Mutations at the interface between a nanobody and an SRPBCC family protein

The nanobody covers a mostly helical surface of an SRPBCC family protein from Acidobacteriota, where hydrophobic side chains lie among acidic and basic ones. All structures and effects described here come from computation, and none from experiment.

Target sequence: MKITRLTSNTQRLETAQFINLPRPDVFAFFSDPRNLEAITPPWLSFRITGQSDKEIGQGTELTYRLRVHGLPMKWVSRITEWEPDRQFVDVQQKGPYAYWHHRHIFEEVQGGTMIRDQVDFQIPFGRLGRRLAGKMIEADIREIFRYRSDLTERLLSIPKKSEFPGAAWIPLRAPVTWH

Starting nanobody: QVQLVESGGGLVQAGGSLRLSCAASGRTASLLLMGWFRQAQGKEREFVATIIRGLGSTYYTNSVKGRFTISRDDATNTVYLQMNSLKPEDTAIYYCAARRVLSSREIYDESLYDYWGQGTQVTVSS

Predicted complex (target, then binder):
């Protein structure tokens, strides 16, 4: 997991994770917003409260409720790109960030699927928000994605006896080194 | 599309044992809950047991705790129900059920299960 500064107000989180399942199956798991509750840290009390379309796809709006440091919040996101089995993008319409753009990428690789997450985000209230709460918000985001990665591995990975060379199922420490 | 196929049902004397199997085929990797329901003649279908993919957490209705054991092989997408100390009251059609989603609050609610097998008869004679 890596967070880098793109501009004075925009940061990018990047992750990569290998799952030993076919790409369509991994995509199906992540493309169902009801599964997001299962991989979100329980202290956020994260719940889906609305979905604008019966089947999720391009243009679908998703509404959530959560608690951040005890404060109840509402989050609305929209699916702005939808490429079945390959990628999708959700963009915050209303929520705790000034900007949130999350690209989910699913790559077919030997033995399974490489999941890549790219999140571009901006901390609210500009320079003042970054100065006062920037480290805390960044730490929260790191913890959310760490928990998400752990639960995804525990829920989806198939235990296999010597199925791959050891490197094939070693957890990713440098997400950009897997191709 | 997912298909569930049960096997292992039959006739057994009270106190005996049976092992039910349910093999899932199709797009099965996101079947996060797999489990068993049963329906005795003239009664509503009731929850028996369920197991969570990967985590292995198990849940049972009270009447079968200590006698039934659910297990799951995620590599083969197969769930098993080992039924020991069978009673005539366990006589029912046993249905395998599965769900793609783990967002549910109540894992014993049959409305949460999207896929169902054809059922297998278990008959326990006195």
């Amino acid at each position: 997991m890596k967070i880098t500064r793109l501009t004075s107000n925009t940061q990018r989180l990047e992750t990569a994770q290998f799952i030993n399942l076919p790409r369509p199956d991994v995509f199906a798991f992540f493309s169902d917003p009801r599964n997001l509750e299962a991989i979100t840290p329980p202290w956020l009390s994260f719940r889906i409260t609305g979905q604008s379309d019966k089947e999720i796809g391009q243009g679908t709006e998703l509404t959530y409720r959560l608690r951040v440091h005890g404060l109840p919040m509402k989050w609305v996101s929209r699916i702005t790109e939808w490429e079945p089995d390959r990628q999708f993008v959700d963009v915050q319409q209303k929520g705790p960030y000034a900007y949130w753009h999350h690209r989910h990428i699913f790559e077919e690789v030997q033995g399974g699927t490489m999941i890549r997450d790219q999140v571009d985000f901006q901390i609210p209230f500009g320079r003042l928000g970054r100065r006062l709460a920037g480290k805390m918000i960044e730490a929260d985001i790191r913890e959310i994605f760490r928990y998400r990665s752990d639960l995804t591995e525990r829920l989806l990975s198939i235990p296999k006896k010597s199925e791959f060379p050891g490197a094939a199922w070693i957890p990713l420490r440098a997400p950009v080194t897997w191709h | 599309q997912v298909q569930l196929v049960e096997s292992g049902g039959g006739l057994v004397q009270a106190g005996g044992s049976l092992r039910l199997s349910c093999a899932a085929s199709g797009r099965t990797a996101s079947l996060l809950l797999m489990g068993w329901f049963r329906q005795a003649q003239g009664k509503e279908r009731e929850f028996v047991a369920t197991i969570i993919r990967g985590l292995g957490s198990t849940y049972y209705t009270n009447s079968v705790k200590g006698r039934f054991t659910i297990s799951r092989d995620d590599a083969t997408n197969t769930v098993y129900l080992q039924m020991n100390s069978l009673k005539p009251e366990d006589t029912a059609i046993y249905y395998c059920a599965a769900r793609r989603v783990l967002s549910s609050r109540e894992i014993y609610d049959e409305s949460l299960y999207d896929y169902w097998g054809q059922g297998t008869q278990v008959t326990v004679s006195s």

Numbering is sequential along each chain, not by an antibody scheme. Each mutant is made from the running best, initially the starting nanobody, and compared with it.

In terms of binding the target, A29N/V101K presumably makes the binder far inferior to the running best. Binder A29 in CDR1 rests against target L21 and D25, and V101 in CDR3 against target R34. The mutant has no reliable pose. Asparagine may crowd a site suited to alanine, and lysine may be repelled by R34, but their effects cannot be separated.

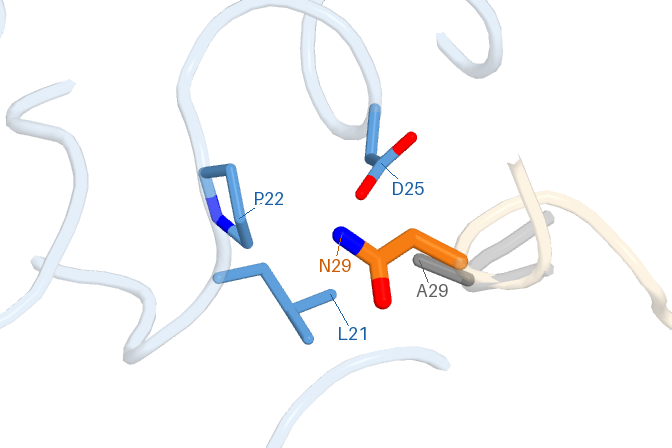
A29N laid onto the earlier pose near target L21, P22 and D25, with the old side chain gray, the new one orange and target residues blue. The close-ups each come from a single predicted structure, whose polar contacts are dashed; the description keeps to bonds found in a majority of the models.

The predicted change in binding for R53S is a large decrease. Binder R53 in CDR2 lies against target L155 and hydrogen-bonds to the backbone of L155 and L156, at the end of a helix. Serine is probably too short to do either, and this mutation alone leaves the pose uncertain.

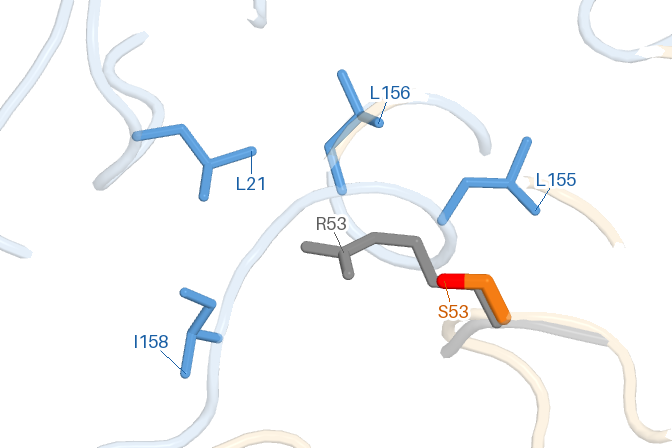
R53S laid onto the earlier pose near target L21, L155, L156 and I158.

As a result of V101K/R105E, much of the modelled affinity is lost. Binder R105 in CDR3 sits near target R47, so glutamate should in principle relieve a repulsion. Lysine at 101, however, again puts positive charge near target R34. It is a plausible culprit, though no dependable pose is available to check this.

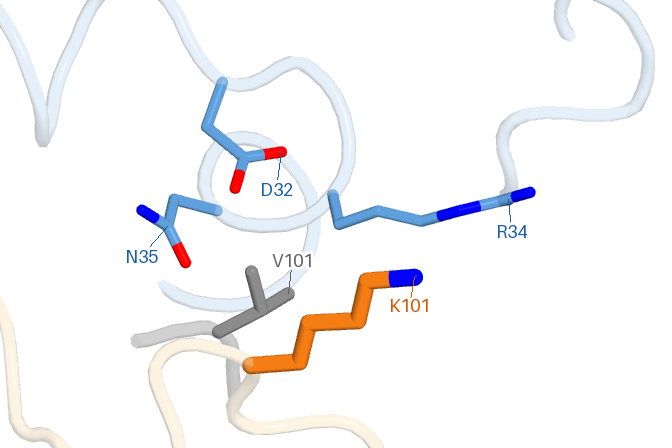
V101K near target D32, R34 and N35.

S30F/S103L presumably leaves binding on par with the running best. Binder position 30 in CDR1 only grazes target D25, whether serine or phenylalanine. In CDR3, position 103 trades a marginal contact with target E37 for packing against target R34. The added bulk brings no evident benefit, and neither mutation is kept.

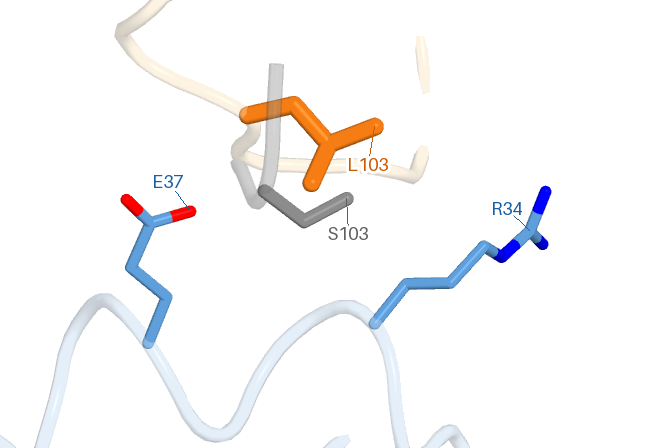
S103L near target R34 and E37.

For R27Y/R100T/V101Y/R105Y, the computed change in binding is a steep decrease, with no credible pose. Binder R27 in CDR1 forms a salt bridge with target D25 and a hydrogen bond to the backbone of target P24, and tyrosine cannot preserve the charge pairing. The CDR3 mutations also alter residues near target A28, N35, R34 and R47, so R27Y need not be the cause.

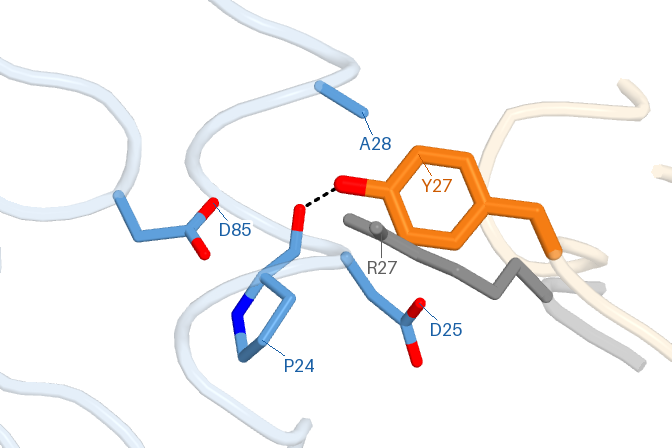
R27Y near target P24, D25, A28 and D85.

With S30I/L102Y, affinity is predicted to be gained, and this mutant becomes the running best. Binder I30 sits against target D25, which serine hardly reached. In CDR3, Y102 keeps the leucine's contact with target A38, gives up target L155 and gains a backbone hydrogen bond to target N35. Either mutation could account for the gain, which comes despite binder R100 now lying near the like charge of target R34.

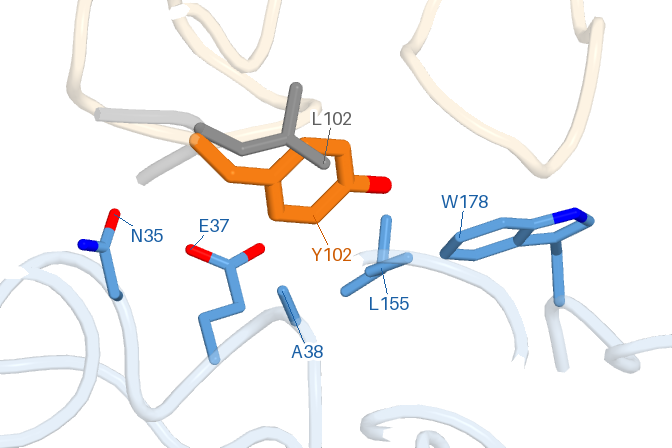
L102Y near target N35, E37, A38, L155 and W178.

Y102L/S104T presumably makes the binder superior to the running best, and both mutations are carried forward. The restored binder L102 regains target L155 and keeps A38 and the backbone bond to N35, so that bond does not require tyrosine. Binder position 104 loses its hydrogen bond to target E37, but R100 no longer sits close to target R34. Better hydrophobic packing and less repulsion may outweigh the lost bond.

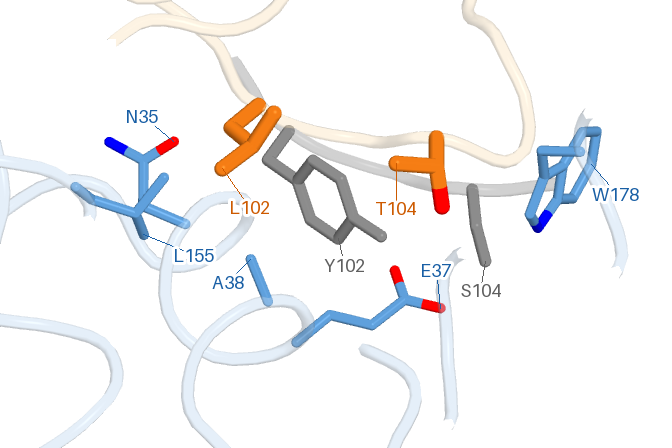
Y102L/S104T near target N35, E37, A38, L155 and W178.

The expected change in binding for I52T/L102Y is a large decrease. Binder I52 in CDR2 brushes target L155, whereas threonine makes no lasting contact. The pose shifts, leaving Y102 against L155 but without target N35 or A38, and binder L55 loses target L151. Tyrosine has been accommodated at 102 before, so the problem may lie in this combination.

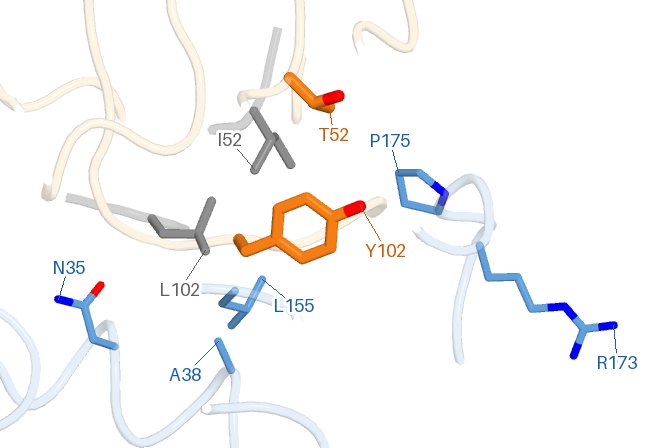
I52T/L102Y near target N35, A38, L155, R173 and P175.

As a result of I52T/L102Y/R105D/L112E, predicted affinity is gained, and this mutant becomes the running best. Binder T52 again makes no steady contact and L55 again loses target L151, but Y102 now holds target N35, A38 and L155. Binder D105 turns the repulsion with target R47 into a salt bridge, although it lies near the acidic target E37. Only R105D/L112E separates this mutant from the previous one. Position 112 in CDR3 has no steady target contact before or after, so the salt bridge is the likelier explanation, though it is not isolated.

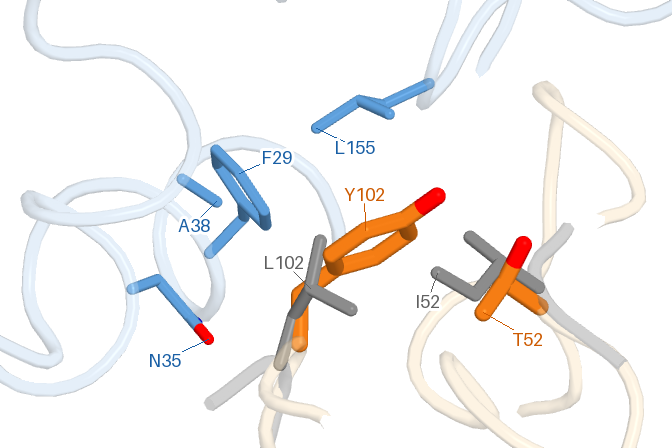
I52T/L102Y near target F29, N35, A38 and L155.

I30P/L32I/G54M/R100T presumably leaves the binder far inferior in binding, and its pose is unresolved. Proline could distort CDR1 where I30 meets target D25, and isoleucine changes the shape presented to target F29. Methionine adds bulk in CDR2 where glycine skims target R154 and L155. Any benefit from removing the charge of binder R100 near target R34 is hidden.

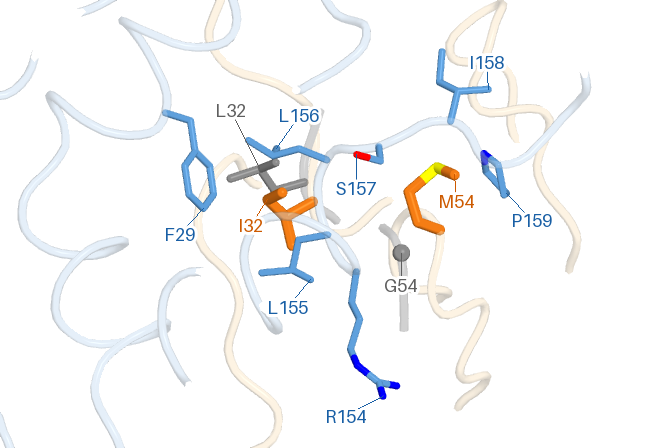
L32I/G54M near target F29 and R154 through P159.

For R53S/D105E, the modelled change in binding is a sharp decrease, again without a trustworthy pose. Glutamate keeps the charge that pairs with target R47, but serine presumably forfeits the hold on target L155 and L156. R53S was already damaging alone, so this mutant says little about the best length for the acid at binder position 105.

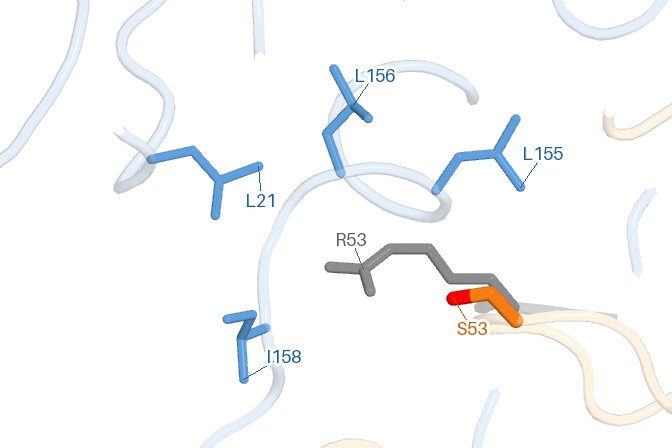
R53S near target L21, L155, L156 and I158.

With R53L, much of the computed affinity is lost, along with any well-defined pose. Leucine could in principle cover target L155, but its side chain cannot donate hydrogen bonds to the backbone of L155 and L156. Together with the serine result, this suggests that binder position 53 needs both the reach and the polar tip of arginine.

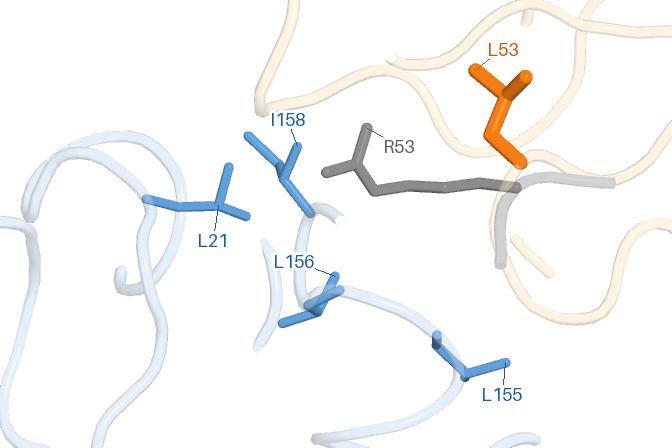
R53L laid onto the earlier pose near target L21, L155, L156 and I158.

In terms of binding, R53L/L55S/Y102L/D105R presumably makes the binder far inferior, and it cannot be placed reliably. Besides losing R53, the binder gives up the leucine that lies against target R154 and L155 and returns positive charge to the vicinity of target R47. Leucine at 102 has been tolerated before, and R53L alone could explain the result.

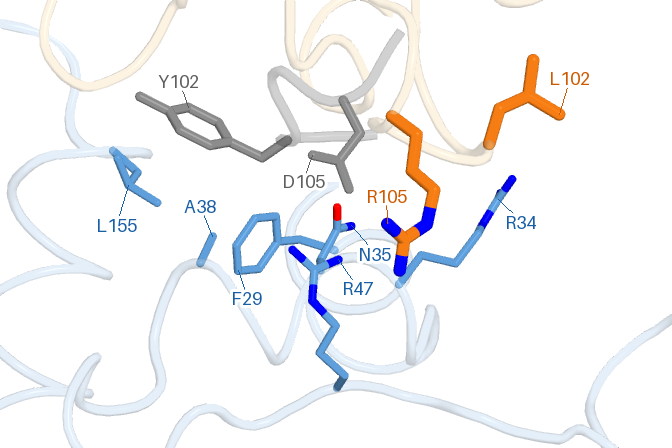
Y102L/D105R laid onto the earlier pose near target F29, R34, N35, A38, R47 and L155.

The predicted change in binding for L32Y is an increase, making this mutant the running best. Binder Y32 in CDR1 keeps the leucine's contact with target F29. Binder Y102 now reaches F29 too, while I30 loses target D25. The gain belongs to this single mutation and probably reflects fuller aromatic packing around F29.

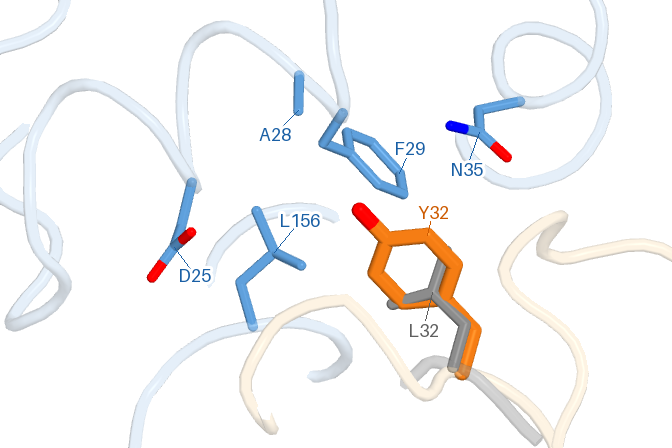
L32Y near target D25, A28, F29, N35 and L156.

As a result of V101E/Y102N, affinity is expected to fall greatly, and no convincing pose emerges. Glutamate might pair with target R34, but it replaces the valine resting there. Asparagine is likely too small and polar to cover target F29, A38 and L155 as binder Y102 does. The two effects cannot be told apart.

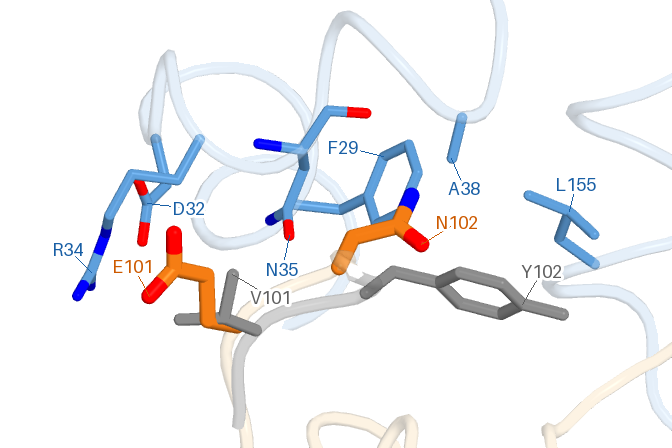
V101E/Y102N laid onto the earlier pose near target F29, D32, R34, N35, A38 and L155.

The best design overall carries S30I/L32Y/I52T/L102Y/S104T/R105D/L112E. It is predicted to bind far better than the starting nanobody, with a confidently modelled interface.

Final nanobody: QVQLVESGGGLVQAGGSLRLSCAASGRTAILYLMGWFRQAQGKEREFVATITRGLGSTYYTNSVKGRFTISRDDATNTVYLQMNSLKPEDTAIYYCAARRVYSTDEIYDESEYDYWGQGTQVTVSS

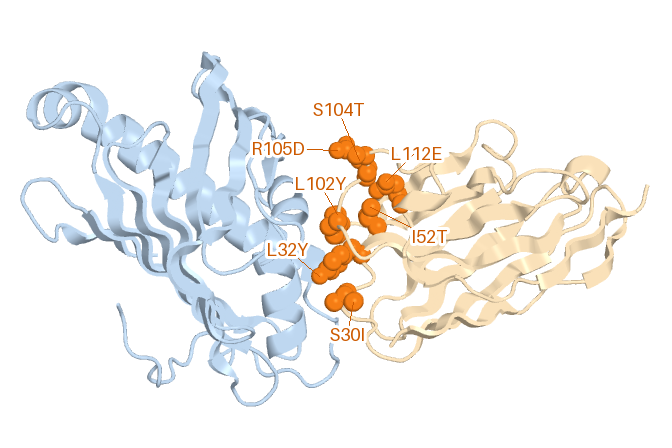
The final complex, with the target pale blue, the binder pale orange and side chains that differ from the start as orange spheres.

For this target, the predictions favor a binder that covers the hydrophobic target residues F29, A38 and L155 and makes polar contacts around them. The clearest evidence supports arginine at binder position 53, bonded to the backbone of target L155 and L156, and tyrosine at 32 against target F29. Position 102 suits leucine or tyrosine, depending on the rest of the binder, and aspartate at 105 complements target R47. On weaker evidence, since they change only in combinations, the predictions favor keeping binder R27 for target D25, a small A29 beside target L21, L55 against target R154 and L155, and V101 against target R34. They argue most firmly against serine or leucine at 53, and more tentatively against charged or bulky residues at 101 and a small polar one at 102.